# Side-chain preferences at a minibinder interface with a polyketide cyclase family protein

A loop leucine, flanked by glycine and isoleucine, was the most distinctive residue of the binding site: side chains from the second and third helices of an 87-residue minibinder converged on it. The target belonged to the polyketide cyclase / dehydrase and lipid transport family, and its sequence may represent a single domain.

Target sequence: MHQPEDELLAEALGRINYGGKIASRFLKNDISEFDSELQLGFGPALERVRTVLVELAPGARPELEAAGTDRVTLRVLTGGGALNLNPVVVTVEVTRSGEQTTAVHVRAIAKEGLIKQRAGQKTAERVAALLNGAGPSR

Starting binder: GKFTMKEVAKEISKVMKEARKEFIKNNPKFQTPEMQKILASVYGSWEENFNAIVLEKFGGKKVTPKELKKLLKILRKFFKEREKDLL

Modelled complex:
């Protein structure tokens, strides 16, 4: 169930054209998810994730969806596909897994268009590269 | 001779409108006013996706008649595939 992400995607598509919000309910999702473990304590790992999300979506602030002592969820809306007109919602859940280890779950969701641009998949791959320090050139 | 991006978008729009009307004609469950509005939105979203791909591919350069014919053939192929998702 992707209720919050679907709502964000519908709103983003509605800003692109009059019928986009309605159409979004009839478009299939392109979803890509992965798990990673950072060799960082929770605080530094959270800062690394925040930095990655800022790089991914310059000018957007990662929205705090939930926060607890051992778990934080961050979400951003970014562009994808041709001319960045295929919106992608990225949700990252950061969970303490040890004193010097932190689990990270990433989900990227986009709506499929007439021609599949795999915007969700490509965005998830970009996040993975940034988390590994590959840099923005990738 | 060649077609501007605006002229290409107009031809794409024409094809998509004809496709939507034909789909409605062949599928009675979509003939209510509410369903027709929904289909207009869906076909509009498909059209916009394709327009963005074309604009990025050609960088705003003019398109030859041969290229336009190929683009419209690709367009028809893909919306036929996507129409199956509605059924």
């Amino acid at each position: 169930m992707h209720q919050p992400e679907d709502e964000l995607l519908a709103e983003a598509l509605g800003r692109i054209n009059y019928g986009g919000k309605i159409a979004s309910r009839f478009l299939k999702n392109d979803i890509s998810e992965f798990d990673s473990e950072l060799q960082l304590g929770f605080g530094p790992a959270l800062e690394r994730v925040r930095t990655v999300l800022v790089e991914l979506a310059p000018g957007a602030r990662p929205e705090l969806e939930a926060a607890g002592t051992d778990r934080v969820t961050l979400r951003v809306l970014t562009g994808g596909g041709a001319l960045n007109l295929n919106p992608v919602v990225v949700t990252v859940e950061v969970t303490r897994s040890g004193e010097q280890t932190t689990a990270v779950h990433v989900r990227a969701i986009a709506k499929e268009g007439l021609i599949k641009q795999r915007a969700g998949q490509k965005t998830a791959e970009r996040v993975a590269a940034l988390l590994n320090g590959a840099g923005p050139s990738r | 001779g060649k077609f501007t991006m605006k002229e290409v978008a107009k031809e794409i729009s024409k094809v998509m409108k004809e496709a939507r009307k034909e789909f409605i004609k062949n599928n009675p469950k979509f003939q209510t006013p509410e369903m027709q509005k929904i289909l207009a939105s869906v076909y509009g979203s498909w059209e916009e996706n394709f327009n963005a791909i074309v604009l990025e591919k050609f960088g705003g350069k003019k398109v030859t008649p041969k290229e336009l014919k190929k683009l419209l053939k690709i367009l028809r192929k893909f919306f036929k595939e996507r129409e199956k998702d509605l059924l």

That leucine, L114, lay in a loop spanning E112 to Q117. The binder also met a second target loop around L83 and a largely helical stretch from N17 to K28. All structures were computed, and each change in binding reflects how a structure prediction model rated the variant's interface, not a measurement. Each round mutated the template, meaning the best design so far.

## The two target loops

Round 1 changed A to N at position 52 of binder helix 2, where alanine had only grazed target A82, L83 and L85. Predicted affinity decreased sharply. The variant could not be placed reliably on the target, so a lack of room for the larger, polar amide remained a conjecture.

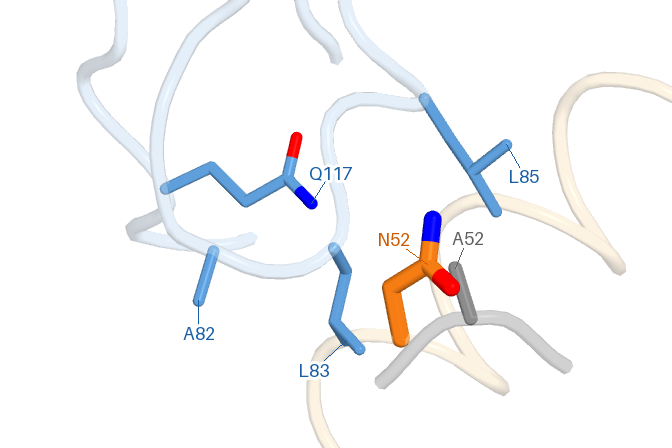
A to N at position 52 near target A82, L83, L85 and Q117, with the old side chain gray, the new one orange and target residues blue. The close-ups each come from a single predicted structure, whose polar contacts are dashed; the text counts only contacts that most of the models share.

Round 2 changed F to Y at position 50, whose ring rested against target L114 and I115. The predicted effect was neutral, and the template was retained. Tyrosine made the same contacts, suggesting that its hydroxyl was accommodated but added little.

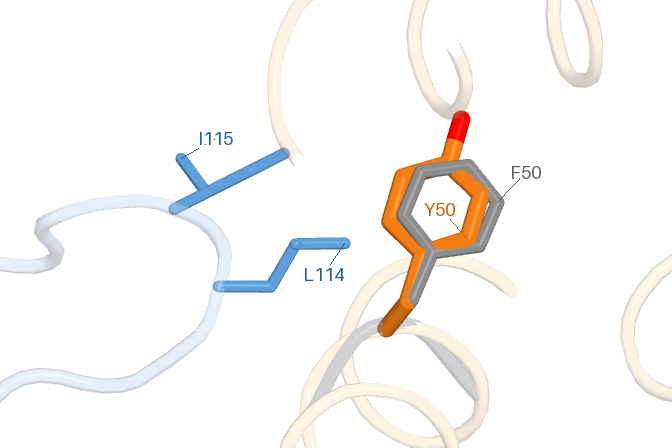
F to Y at position 50, beside target L114 and I115.

In round 3, the mutation was F to P at position 78 of binder helix 3, another ring lying against target L114 and I115. It was predicted to boost binding, and the variant became the template. Proline kept both partners, while binder W46 gained target L27 and G113, binder I53 gained A82, and binder F50 lost L114. Proline usually disturbs a helix, but here a smaller residue or an altered backbone may have let its neighbors settle closer.

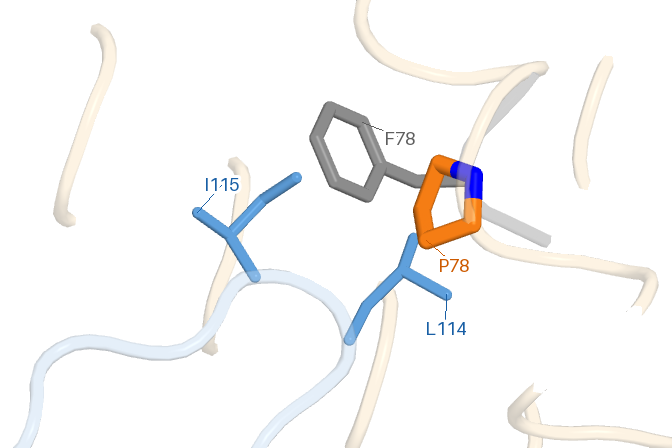
F to P at position 78, with target L114 and I115.

Round 4 changed N to E at position 49, where asparagine touched target G113 and hydrogen-bonded to the backbone of L114 and I115. The mutation was predicted to destabilize the complex severely. Glutamate bonded to target Q117 instead, and binder R82 lost its own bond to the L114 backbone. An amide can both donate and accept hydrogen bonds, and the longer carboxylate, which only accepts, probably could not match this loop.

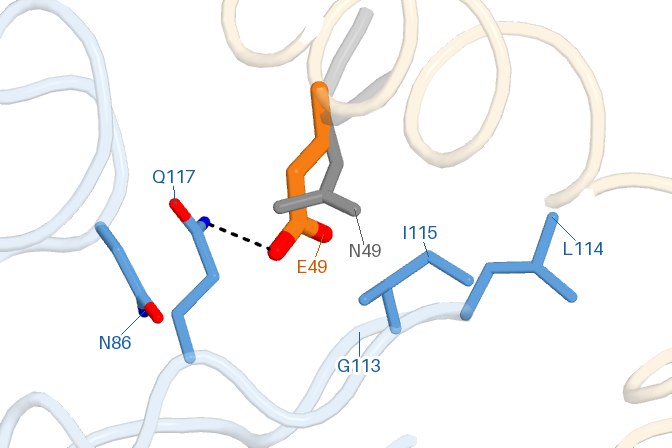
N to E at position 49, among target N86, G113, L114, I115 and Q117.

## The target helix around F26

Round 5 changed V to L at position 42, which sat against target A23 and F26. Predicted affinity decreased. Leucine touched F26 and L27 instead, and binder W46 lost L27 and G113, as though the longer side chain had crowded the tryptophan aside.

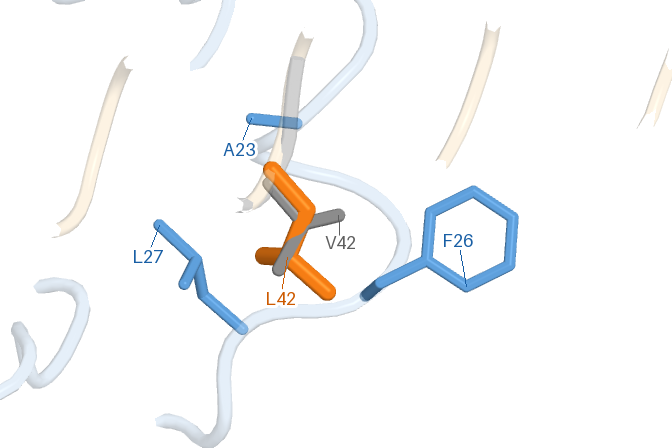
V to L at position 42, facing target A23, F26 and L27.

Round 6 introduced I to F at position 38, where isoleucine leaned on target F26. The predicted effect was strongly negative. The new ring reached both I22 and F26, and binder L86 also met F26, but binder W46 lost G113 and binder R82 lost K116. Extra bulk against the helix may have shifted the binder's seat on the L114 loop.

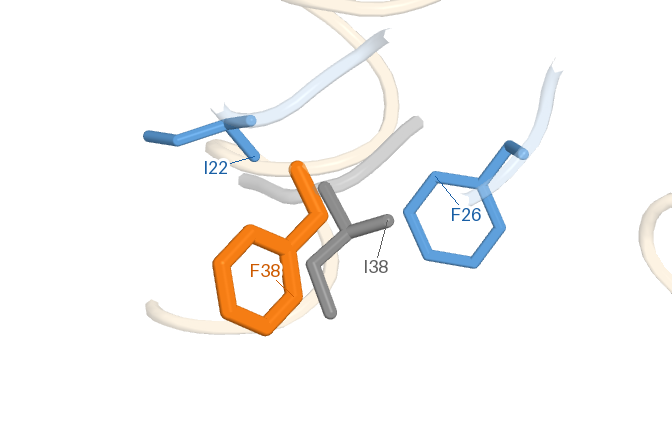
I to F at position 38, next to target I22 and F26.

## The loop backbones and their surroundings

Round 7 changed R to A at position 82. In the template, this arginine formed a salt bridge with target E112, bonded to the backbone of G113 and L114, and lay against L114 and the similarly charged K116. The mutation was predicted to diminish binding greatly. Alanine kept only a glancing contact with L114, implying that arginine's interactions had outweighed any repulsion from K116.

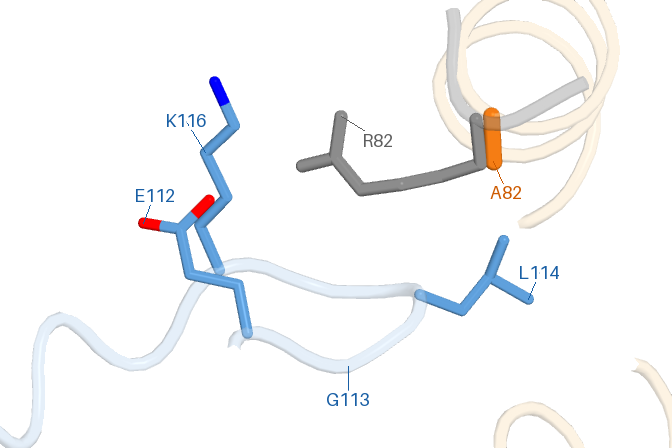
R to A at position 82, with target E112, G113, L114 and K116.

Round 8 changed E to M at position 56, where glutamate lay along target A82 and L83 and hydrogen-bonded to the L83 backbone. Predicted affinity decreased steeply. Methionine preserved the packing but not the bond, and binder I53 parted from A82. The position apparently needed a good hydrogen-bond acceptor despite its nonpolar neighbors.

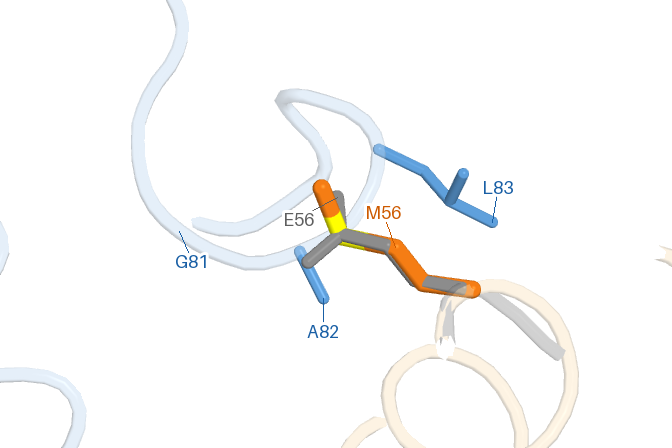
E to M at position 56, beside target G81, A82 and L83.

In round 9, I to R at position 53 replaced a side chain nestled among target A82, I115 and Q117. The change was predicted to destabilize the complex markedly. Arginine kept I115 and Q117 and bonded to the K116 backbone, but it left A82, and binder N49 lost its backbone bonds. The new bond probably came at the cost of a more valuable arrangement.

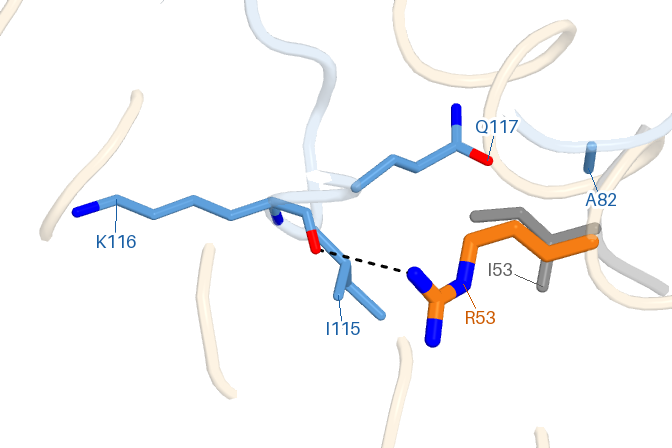
I to R at position 53, among target A82, I115, K116 and Q117.

Round 10 combined I to V at position 53 with R to K at position 82. The isoleucine had touched target A82, I115 and Q117, and the arginine E112, G113, L114 and K116. The predicted effect was negative. Valine reached only Q117, while lysine kept the E112 salt bridge and the G113 backbone bond but not the bond to L114. Shorter reach at either position could have been responsible.

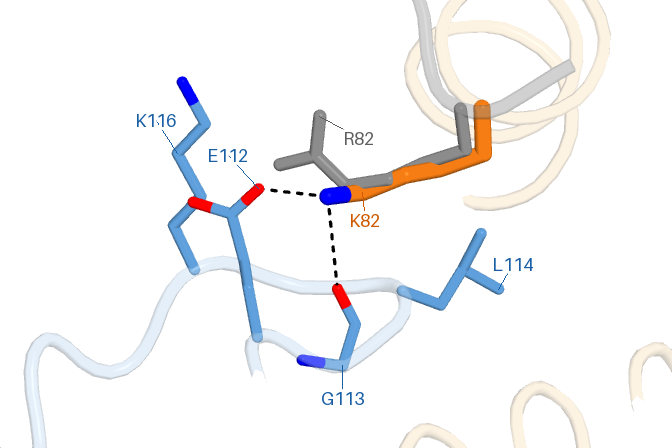
R to K at position 82, near target E112, G113, L114 and K116.

Round 11 changed N to R at position 49, again replacing the amide bonded to the backbone of target L114 and I115. This was predicted to diminish binding. Arginine extended to target L85 and N86, bonding to N86 and the backbone of K111 and E112, while binder R82 lost its backbone bonds. The new partners seemed to compensate only partly for the original network.

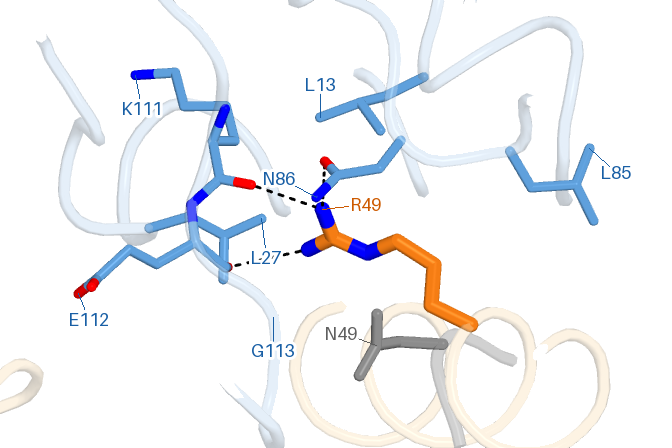
N to R at position 49, with target L13, L27, L85, N86, K111, E112 and G113.

Round 12 paired F to Y at position 79, which rested on target L114, with L to A at position 86, which only brushed target F26. Predicted affinity decreased greatly. No dependable bound arrangement emerged, so contacts could not explain the result, and neither mutation could be singled out.

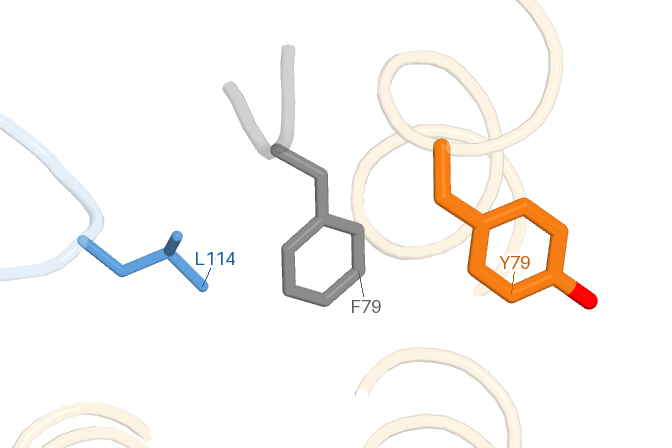
F to Y at position 79 beside target L114, with the variant overlaid on the template's pose.

Round 13 changed N to D at position 49, altering the charge but hardly the shape of the residue engaging target G113, L114 and I115. The predicted effect was negative and large. Aspartate kept G113 and the L114 backbone bond and bonded to Q117, but lost the bond to I115. Together with the glutamate and arginine variants, this pointed to a need for a short, neutral amide.

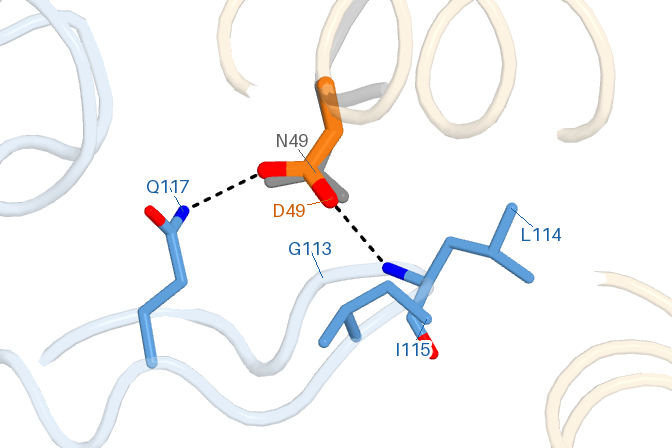
N to D at position 49, among target G113, L114, I115 and Q117.

## The surface from L13 to L27

Round 14 changed S to G at position 41 and S to L at position 45. The first serine lay against target G19 and I22, and the second only skimmed A23 and L27. The pair was predicted to stabilize the complex, and both mutations entered the template. Glycine made little contact, whereas leucine settled against target L13, N17 and G20. Binder M35 gained F26 as binder V42 lost it, and binder E48 moved from N17 to I16. Added nonpolar burial was a plausible cause, as was closer approach at the glycine, but neither mutation was tested alone.

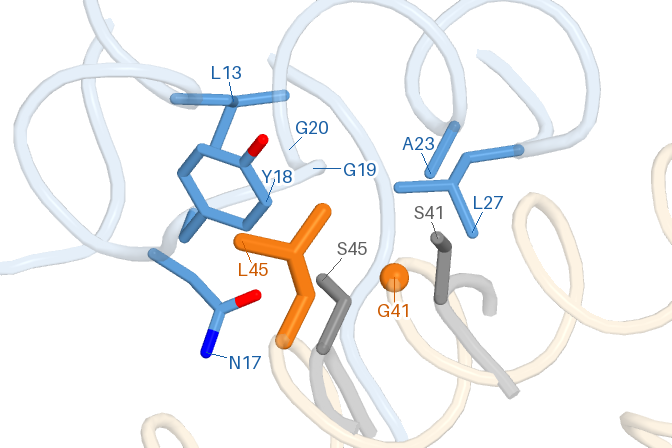
S to L at position 45 and S to G at position 41, with target L13, N17, Y18, G19, G20, A23 and L27.

Round 15 changed W to M at position 46, where the indole covered target G113 and L114. The mutation was predicted to diminish binding severely. The variant's placement was too uncertain to assign contacts, though a slender, flexible methionine may have been unable to replace a broad ring.

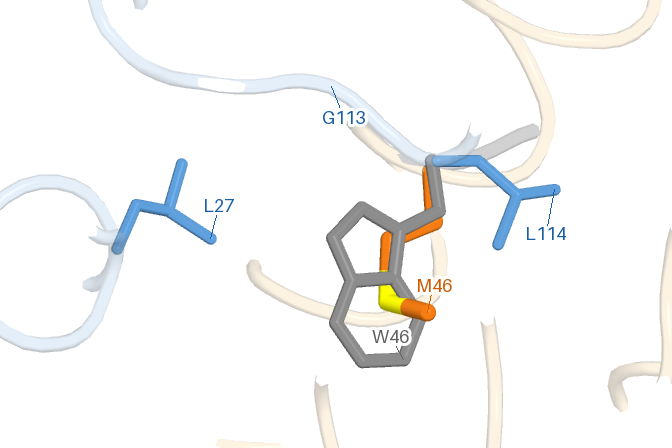
W to M at position 46, near target L27, G113 and L114.

Round 16 changed E to Y at position 48, where glutamate touched target I16. Predicted affinity increased, and the mutation was kept. Tyrosine spanned target I16 and L85, and binder W46 regained L27, although binder A52 drew away from A82 and L83. An aromatic ring probably suited its aliphatic partners better than a carboxylate had.

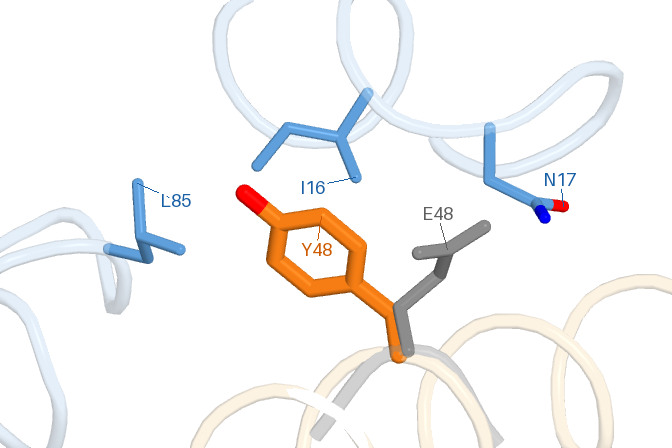
E to Y at position 48, with target I16, N17 and L85.

## The interface as a whole

The best design was the round 16 variant, which carried G41, L45, Y48 and P78 and had a predicted affinity far above that of the starting binder.

Final binder: GKFTMKEVAKEISKVMKEARKEFIKNNPKFQTPEMQKILAGVYGLWEYNFNAIVLEKFGGKKVTPKELKKLLKILRKPFKEREKDLL

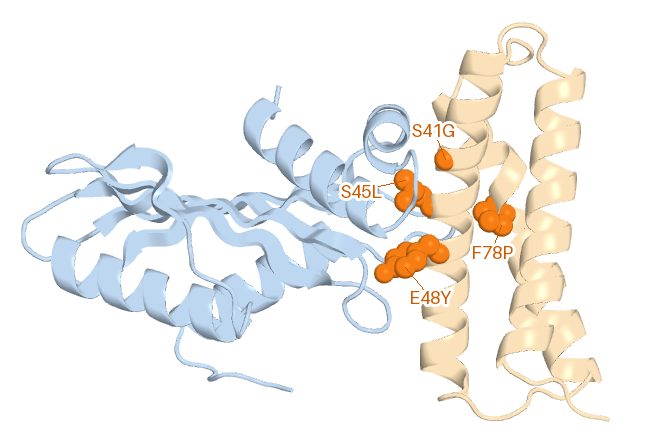
The final complex, with the target pale blue, the binder pale orange and side chains that differ from the start as orange spheres.

The predictions favored a binder that surrounded target L114 and I115 with nonpolar side chains: tryptophan at 46, phenylalanine or tyrosine at 50, isoleucine at 53, and proline over phenylalanine at 78. They also favored polar groups matched to the loop backbones, namely asparagine at 49, glutamate at 56 and arginine at 82, although that arginine's hydrogen bonds and salt bridge were absent from the final model. Toward target L13 and I16, they preferred leucine at 45 together with glycine at 41, and tyrosine at 48.

They disfavored the larger residues tried at binder positions 38, 42 and 52, charge at 49 or 53, methionine at 46 or 56, and the combination of tyrosine at 79 with alanine at 86. New contacts tended to bring no predicted benefit when they disturbed the hydrogen bonds to the target's L114 loop.